Editing an antibody Fv against an LprI domain protein

The starting design was an antibody Fv set across a stretch of helices and loop on the lysozyme inhibitor LprI N-terminal domain-containing protein of Methyloceanibacter methanicus. Its heavy chain (HC) lay against the helices, and its light chain (LC) mostly followed the loop between them. All structures and binding changes here were computed by a model, not measured.

Target sequence: MLIVAWLLSLSVLSANADPEDGPDRLEAANKVIKKKSEELRTRCLENPDIYLPSDAPDYLQGELYERFCWCYGVNSARMGMAELIRKGADGVKSVRTADRYAHAKCYQQAVELGKQQ

Starting design: VH: DVQLQESGPSLVKPSQTLSLTCSVTGDSVSSKSWSWIRKFPGNRLEYMGYVYASGYVLYNPSLKSRISITRDTSKNQYYLDLNSVTTEDTATYYCANGNLEYWGQGTLVTVSA VL: DIVLTQSPATLSVTPGNSVSLSCRASQSVRSRLHWYQQKSHESPRLLIKFANKLASGIPSRFSGSGSGTDFTLSINSVETEDFGMYFCQQVLTGIWTFGGGTKLEIK

In silico complex, binder last:
């Protein structure tokens, strides 16, 4: 459980930016990340049949499901953007891998939160 | 225990907006999810919409152009607005919590000239 | 949209006998299906959660079974207070849809 993945995403964005264009490129990337995060979150909220694993516990609904979708949208968007910046067009497969990882991580976190309740 | 109570008009004319209030006690409107459901004559139930704790609303697609669900945290209430009603909107309207474990008593709304 | 088809539309039963009510979904809803009872002049009452879990305060003569697309609500030894409407509801996805209902009436 590490803030490192978030910091690495920011570091990758910074490392790949032209020094003269650094702040503008980072701002553009953050704008895309925000938009993509909102799109993924909305799709998640509207489509539990797609985003809930077949063995998902019954308590993964309502507020807990909403929290899962927010976690998923942000993480997938940030990690996917980091892969695209690092690899360009060759990063499409890595974006899909990042999406699956974000889903699994956020799903596990939501399951664990539900056990504590 | 959560308690829900519907309030609003019992008679609405065609083309007007049907506005209902759900008053919630025993839980916070802003921290949980909430629902509007209606039952037509002939015993058909229709899920109208669901508001997440964040305020994001899932609307029934058949109503999406006419329906609005909103909340007022300070009054611990949430609302249903249904625009441009017709006689086909005559139904008993229920508010309920998100998992439909707690229901209001229902309010019959008749749409008639 | 997921369509839920309940059958029969009306079921006549003598108190003391047992009955089964059917709900069929147009596509898999896994086990995310609930059952409700609604008596005349009352709000719906949650009976069964997630296909087979009895809701709080519901008598053990009610039970649910099934998964995927085919679900059954069973009432063992029907009592006079059990007459009324019964609805299934899918709680998997989209706007959660209800079945058309089964009316349980005295024979």
């Amino acid at each position: 459980m590490l803030i490192v993945a978030w910091l690495l995403s920011l570091s990758v964005l910074s490392a790949n930016a032209d020094p003269e264009d650094g702040p503008d490129r980072l701002e553009a990337a953050n704008k895309v990340i925000k938009k993509k995060s909102e799109e993924l979150r909305t799709r998640c909220l509207e489509n539990p049949d797609i985003y809930l694993p077949s063995d998902a516990p019954d308590y993964l609904q309502g507020e807990l499901y909403e929290r899962f979708c927010w976690c998923y949208g942000v993480n997938s968007a940030r990690m996917g953007m980091a892969e695209l910046i690092r690899k360009g067009a060759d990063g499409v497969k890595s974006v899909r891998t990042a999406d699956r990882y974000a889903h699994a991580k956020c799903y596990q976190q939501a399951v664990e939160l539900g056990k504590q309740q | 225990d959560v308690q829900l109570q519907e309030s609003g008009p019992s008679l609405v004319k065609p083309s007007q907006t049907l506005s209902l209030t759900c008053s919630v006690t025993g839980d916070s409107v802003s921290s949980k999810s909430w629902s509007w459901i209606r039952k037509f004559p002939g015993n058909r139930l229709e899920y109208m919409g669901y508001v997440y704790a964040s305020g994001y609303v899932l609307y029934n697609p058949s109503l999406k152009s006419r329906i609005s669900i909103t909340r007022d945290t300070s009054k611990n209430q949430y609302y249903l607005d249904l625009n441009s009603v017709t006689t086909e909107d005559t139904a008993t309207y229920y508010c309920a919590n998100g998992n439909l474990e707690y229901w209001g008593q229902g309010t019959l709304v008749t749409v008639s000239a | 949209d997921i369509v839920l088809t309940q059958s029969p539309a009306t079921l006549s039963v003598t108190p003391g006998n047992s009955v089964s009510l059917s709900c069929r979904a147009s596509q898999s809803v896994r086990s995310r299906l609930h059952w409700y009872q609604q008596k005349s002049h009352e709000s719906p009452r949650l009976l069964i959660k997630f296909a087979n879990k009895l809701a709080s305060g519901i008598p053990s003569r009610f039970s649910g079974s099934g998964s995927g697309t085919d679900f059954t609500l069973s009432i063992n030894s029907v009592e006079t207070e059990d007459f009324g409407m019964y609805f299934c509801q899918q709680v998997l996805t989209g706007i959660w849809t209800f079945g058309g209902g089964t009316k349980l009436e005295i024979k």

Numbering is sequential along each chain. In CDR-H1, HC K32 and S33 met target E63. In CDR-H2, HC Y52, A53 and S54 gathered around target E66, while HC Y56 and L58 together covered target T42, L45 and E46. LC R30 hydrogen-bonded to the target backbone, LC F50 and K53 rested against target D58, the lysine forming a salt bridge, and LC L92 and T93 met target D49.

The first mutant, LC R30→T in CDR-L1, scored far below the starting design. The arginine had hydrogen-bonded to the backbone of target D49, L52 and P53 and leaned on target S54. Threonine was probably too short to span that stretch, though the model could not place the mutant reliably.

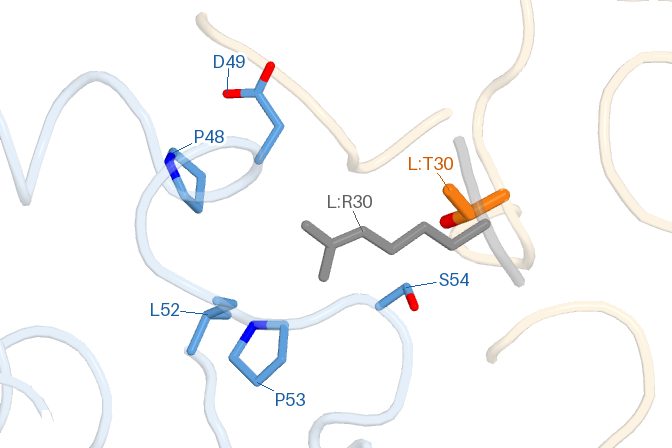
LC R30→T, with the old side chain in gray, the new one in orange and target P48, D49, L52, P53 and S54 in blue. Only one of the repeated predictions is pictured each time, with dashes for its possible hydrogen bonds; the description keeps to bonds found in a majority of the models.

HC Y52→H was predicted to weaken binding greatly. The tyrosine had lain against target L45 and E66, and a smaller, more polar ring may have covered the leucine poorly. The histidine's own contacts were uncertain, and the starting design remained the running best.

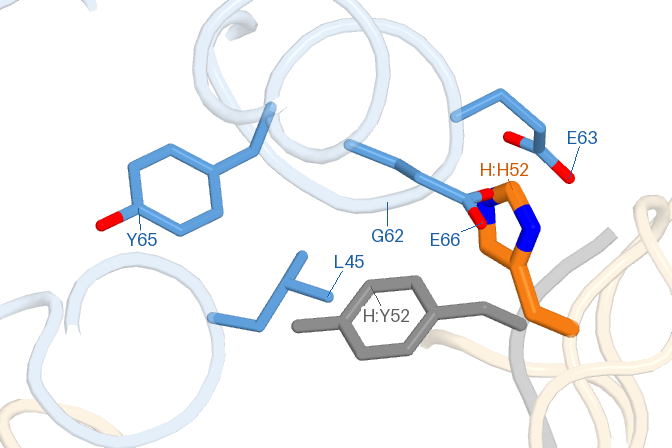
HC Y52→H laid onto the earlier design's pose, near target L45, G62 and E66.

For HC A53→V the predicted effect was positive. Valine kept alanine's backbone hydrogen bond to target E66 and added packing against target E63, suggesting that the branched side chain filled spare room beside the helix. Elsewhere, LC R32 gained a hydrogen bond to the backbone of target L60. This mutant became the running best.

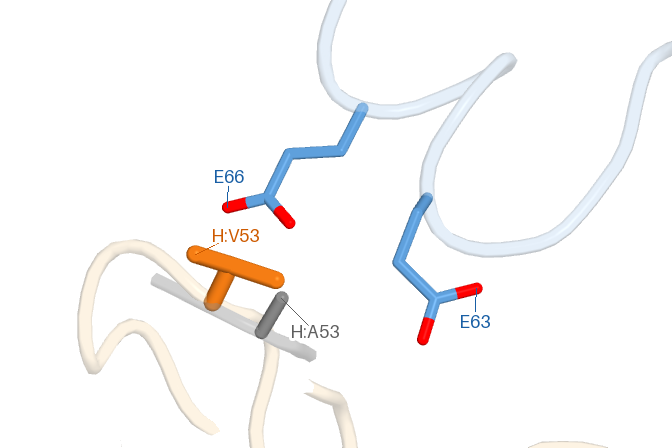
HC A53→V beside target E63 and E66.

HC S33→E scored about level with the running best. Serine had hydrogen-bonded to target E63 through both backbone and side chain. Glutamate instead packed against target G62 and E63 and bonded to the latter's backbone, but brought like charges together, which may have cancelled the gain. LC R30 picked up contact with target S54, while HC S54 lost contact with target W70. The edit was not kept.

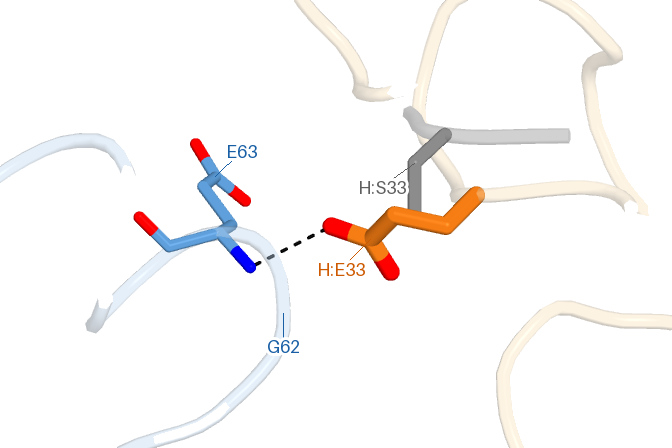
HC S33→E beside target G62 and E63.

LC G94→S, in CDR-L3, was predicted to be harmless but no real help. Glycine had only grazed target E46 and P48, whereas serine lay against both and hydrogen-bonded to the E46 backbone, and LC R30 gained contact with target S54. Hydrogen bonds were lost, however, from LC R32 to target L60 and from LC T93 to target D49. The trade looked even, and glycine stayed.

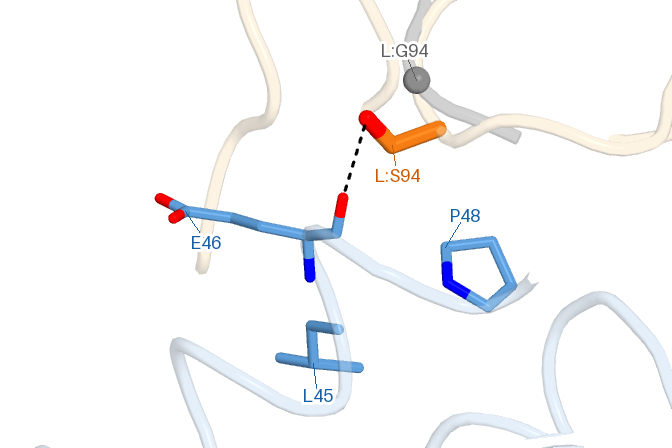
LC G94→S with target L45, E46 and P48.

LC R30→K was expected to hurt badly. No trustworthy arrangement replaced the arginine's bonds to the backbone of target D49, L52 and P53. Since lysine kept the positive charge, charge alone seemed insufficient: its amine cannot spread hydrogen bonds as widely as a flat guanidinium group.

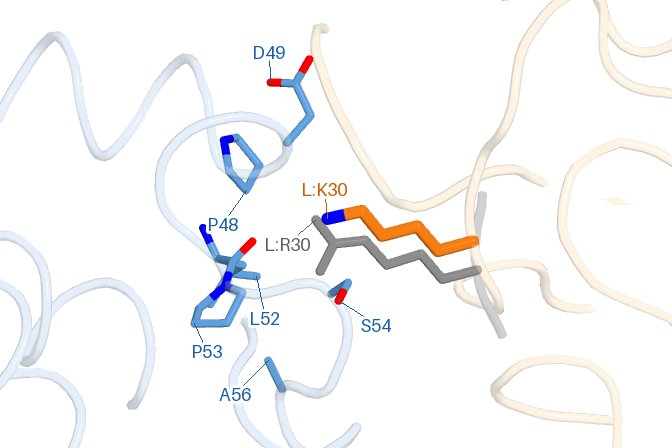
LC R30→K with target D49, L52, P53 and their neighbors.

HC S54→R was predicted to strengthen binding. The serine's side-chain hydrogen bond to target E66 went, but the backbone bond remained, and arginine packed along both target E66 and W70. A long, positive side chain plausibly suited an acid next to an aromatic ring, although no salt bridge was seen. The edit joined HC V53 in the running best.

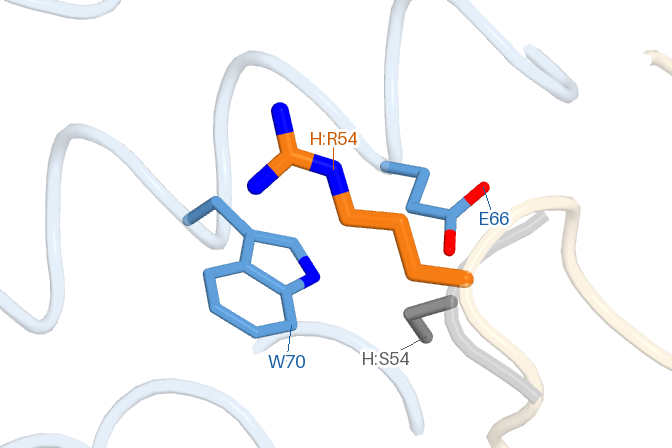
HC S54→R beside target E66 and W70.

With LC R30→H, the mutant scored far below the running best. Its placement was doubtful, but histidine, shorter and mostly neutral, seemed unlikely to reproduce the arginine's bonds along the backbone of target D49, L52 and P53.

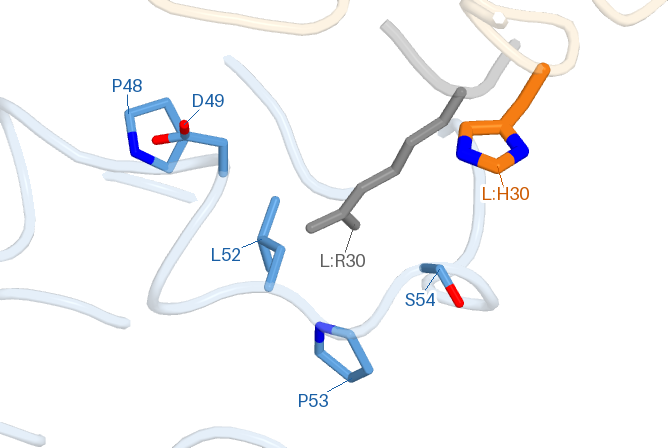
LC R30→H with target P48, D49, L52, P53 and S54.

The predicted effect of LC R32→D was strongly negative. This CDR-L1 arginine had been hydrogen-bonding to the backbone of target P57 and L60. Aspartate cannot donate to backbone carbonyls and might also have been repelled by target D58, though there was no dependable structure to check this against.

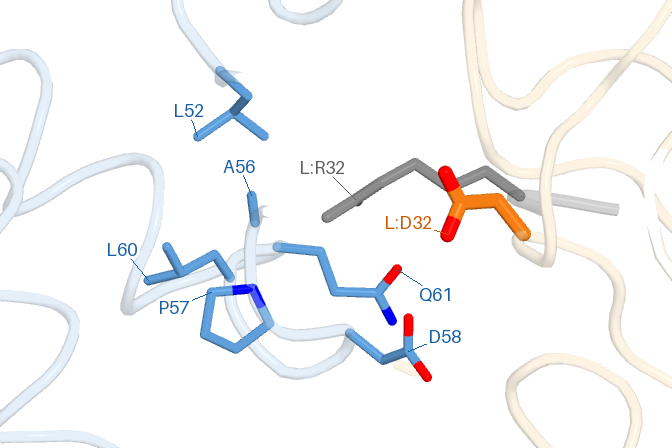
LC R32→D near target P57, D58, L60 and Q61.

HC S33→E came up again, now alongside HC R54, and scored above the running best. As before, it exchanged serine's bonds to target E63 for packing on target G62 and E63 and a bond to the E63 backbone, with the like charges still close. This time HC Y52 also gained contact with target G62. The added arginine may have eased the charge penalty, but the glutamate's own contacts did not explain the different outcome. The edit was carried forward.

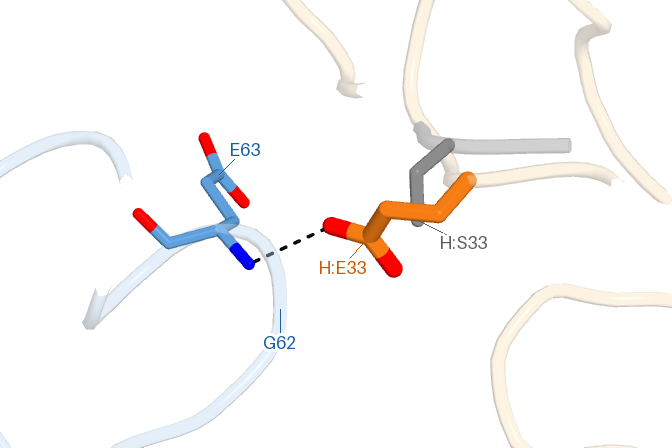
HC S33→E with target G62 and E63.

HC R54→G was predicted to be very harmful. It removed the side chain that had lain on target E66 and W70, and the model found no convincing fit. Since even serine had supported this interface earlier, glycine may also have loosened the turn whose backbone bonded to target E66.

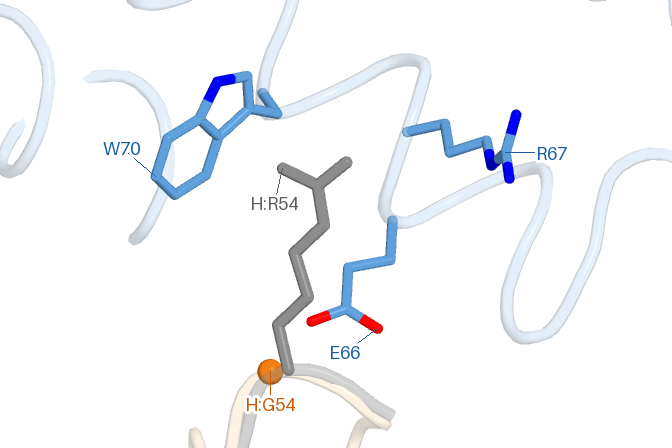
HC R54→G near target E66, R67 and W70.

LC R30→Y scored far below the running best. The arginine had bonded to the backbone of target D49, L52 and P53 and touched target S54. Where tyrosine would sit was unclear, but a rigid ring tipped with a hydroxyl was presumably a poor substitute.

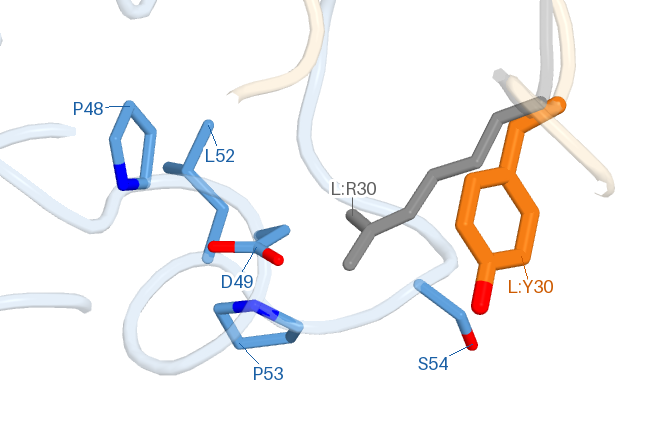
LC R30→Y laid onto the earlier design's pose, near target D49, L52, P53 and S54.

HC Y52→S had a large negative predicted effect. By then the tyrosine hydrogen-bonded to the backbone of target L45 and packed against target L45, G62 and E66. The serine mutant could not be positioned with confidence. Taken with histidine, it suggested that the site needed the large ring and the reach it gave the hydroxyl.

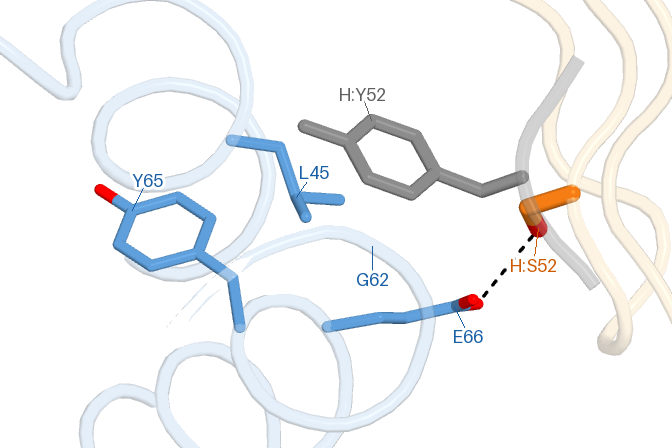
HC Y52→S with target L45, G62, Y65 and E66.

LC L92→R was predicted to weaken binding sharply. Leucine had rested on target D49, which arginine hardly reached despite its complementary charge. LC R30 also lost its bonds to the backbone of target D49, L52 and P53, so the new residue may have crowded or repelled it.

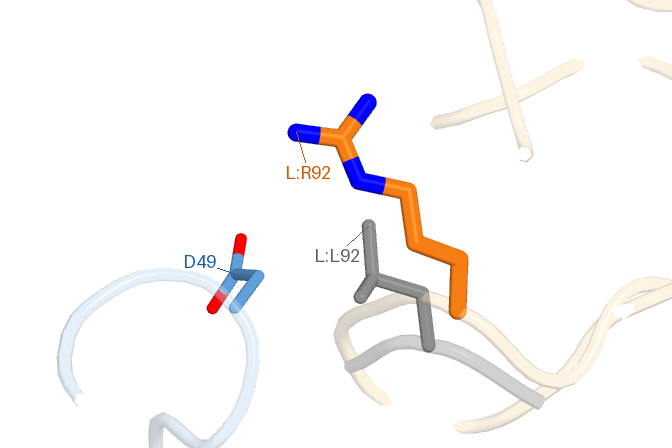
LC L92→R beside target D49.

LC R30→Q scored below the running best. Glutamine kept the contact with target S54 but none of the arginine's backbone bonds, probably because its amide offered less reach and fewer donors. Farther off, LC R32 lost its bonds to target P57 and L60, and HC Y52 came away from target G62. Arginine stayed.

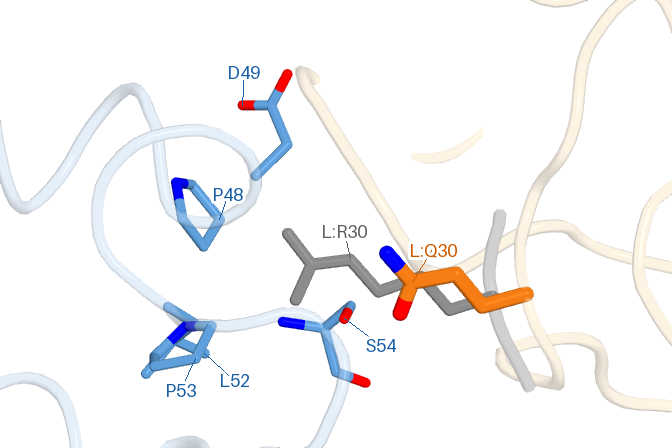
LC R30→Q with target P48, D49, L52, P53 and S54.

The best design overall carried HC S33→E, A53→V and S54→R, with the LC unchanged. It scored far above the start, and its interface was predicted with confidence.

Final design: VH: DVQLQESGPSLVKPSQTLSLTCSVTGDSVSSKEWSWIRKFPGNRLEYMGYVYVRGYVLYNPSLKSRISITRDTSKNQYYLDLNSVTTEDTATYYCANGNLEYWGQGTLVTVSA VL: DIVLTQSPATLSVTPGNSVSLSCRASQSVRSRLHWYQQKSHESPRLLIKFANKLASGIPSRFSGSGSGTDFTLSINSVETEDFGMYFCQQVLTGIWTFGGGTKLEIK

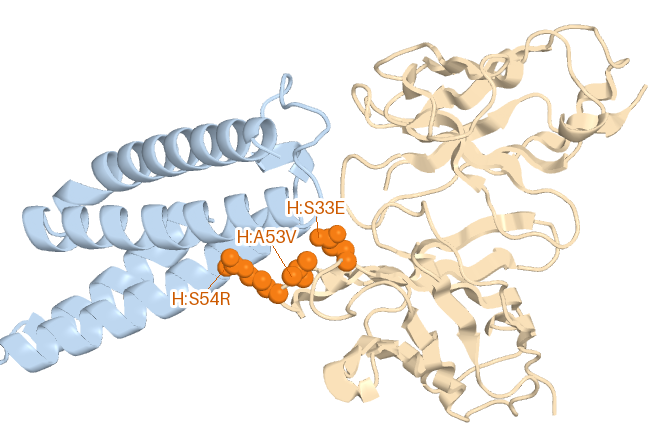
The whole final complex, with the target in pale blue, the binder in pale orange and the side chains that differ from the start as orange spheres.

Along this target's loop, the predictions favored long hydrogen-bond donors that reached its backbone: arginine at LC 30 for target D49, L52 and P53, and at LC 32 for target P57 and L60. On the helices they favored tyrosine at HC 52 between target L45 and E66, a small branched hydrophobe at HC 53 against target E63, and arginine at HC 54 along target E66 and W70. Glutamate at HC 33 was predicted to help only once that arginine was present. HC Y56 and L58 and LC F50, K53 and T93 completed the interface but were never varied.

The predictions argued against replacing LC R30, even with lysine, shrinking HC Y52, or putting glycine at HC 54, an acid at LC 32 or arginine in place of LC L92. Acidic as the site was, they favored positive charge only where the side chain's shape also fitted.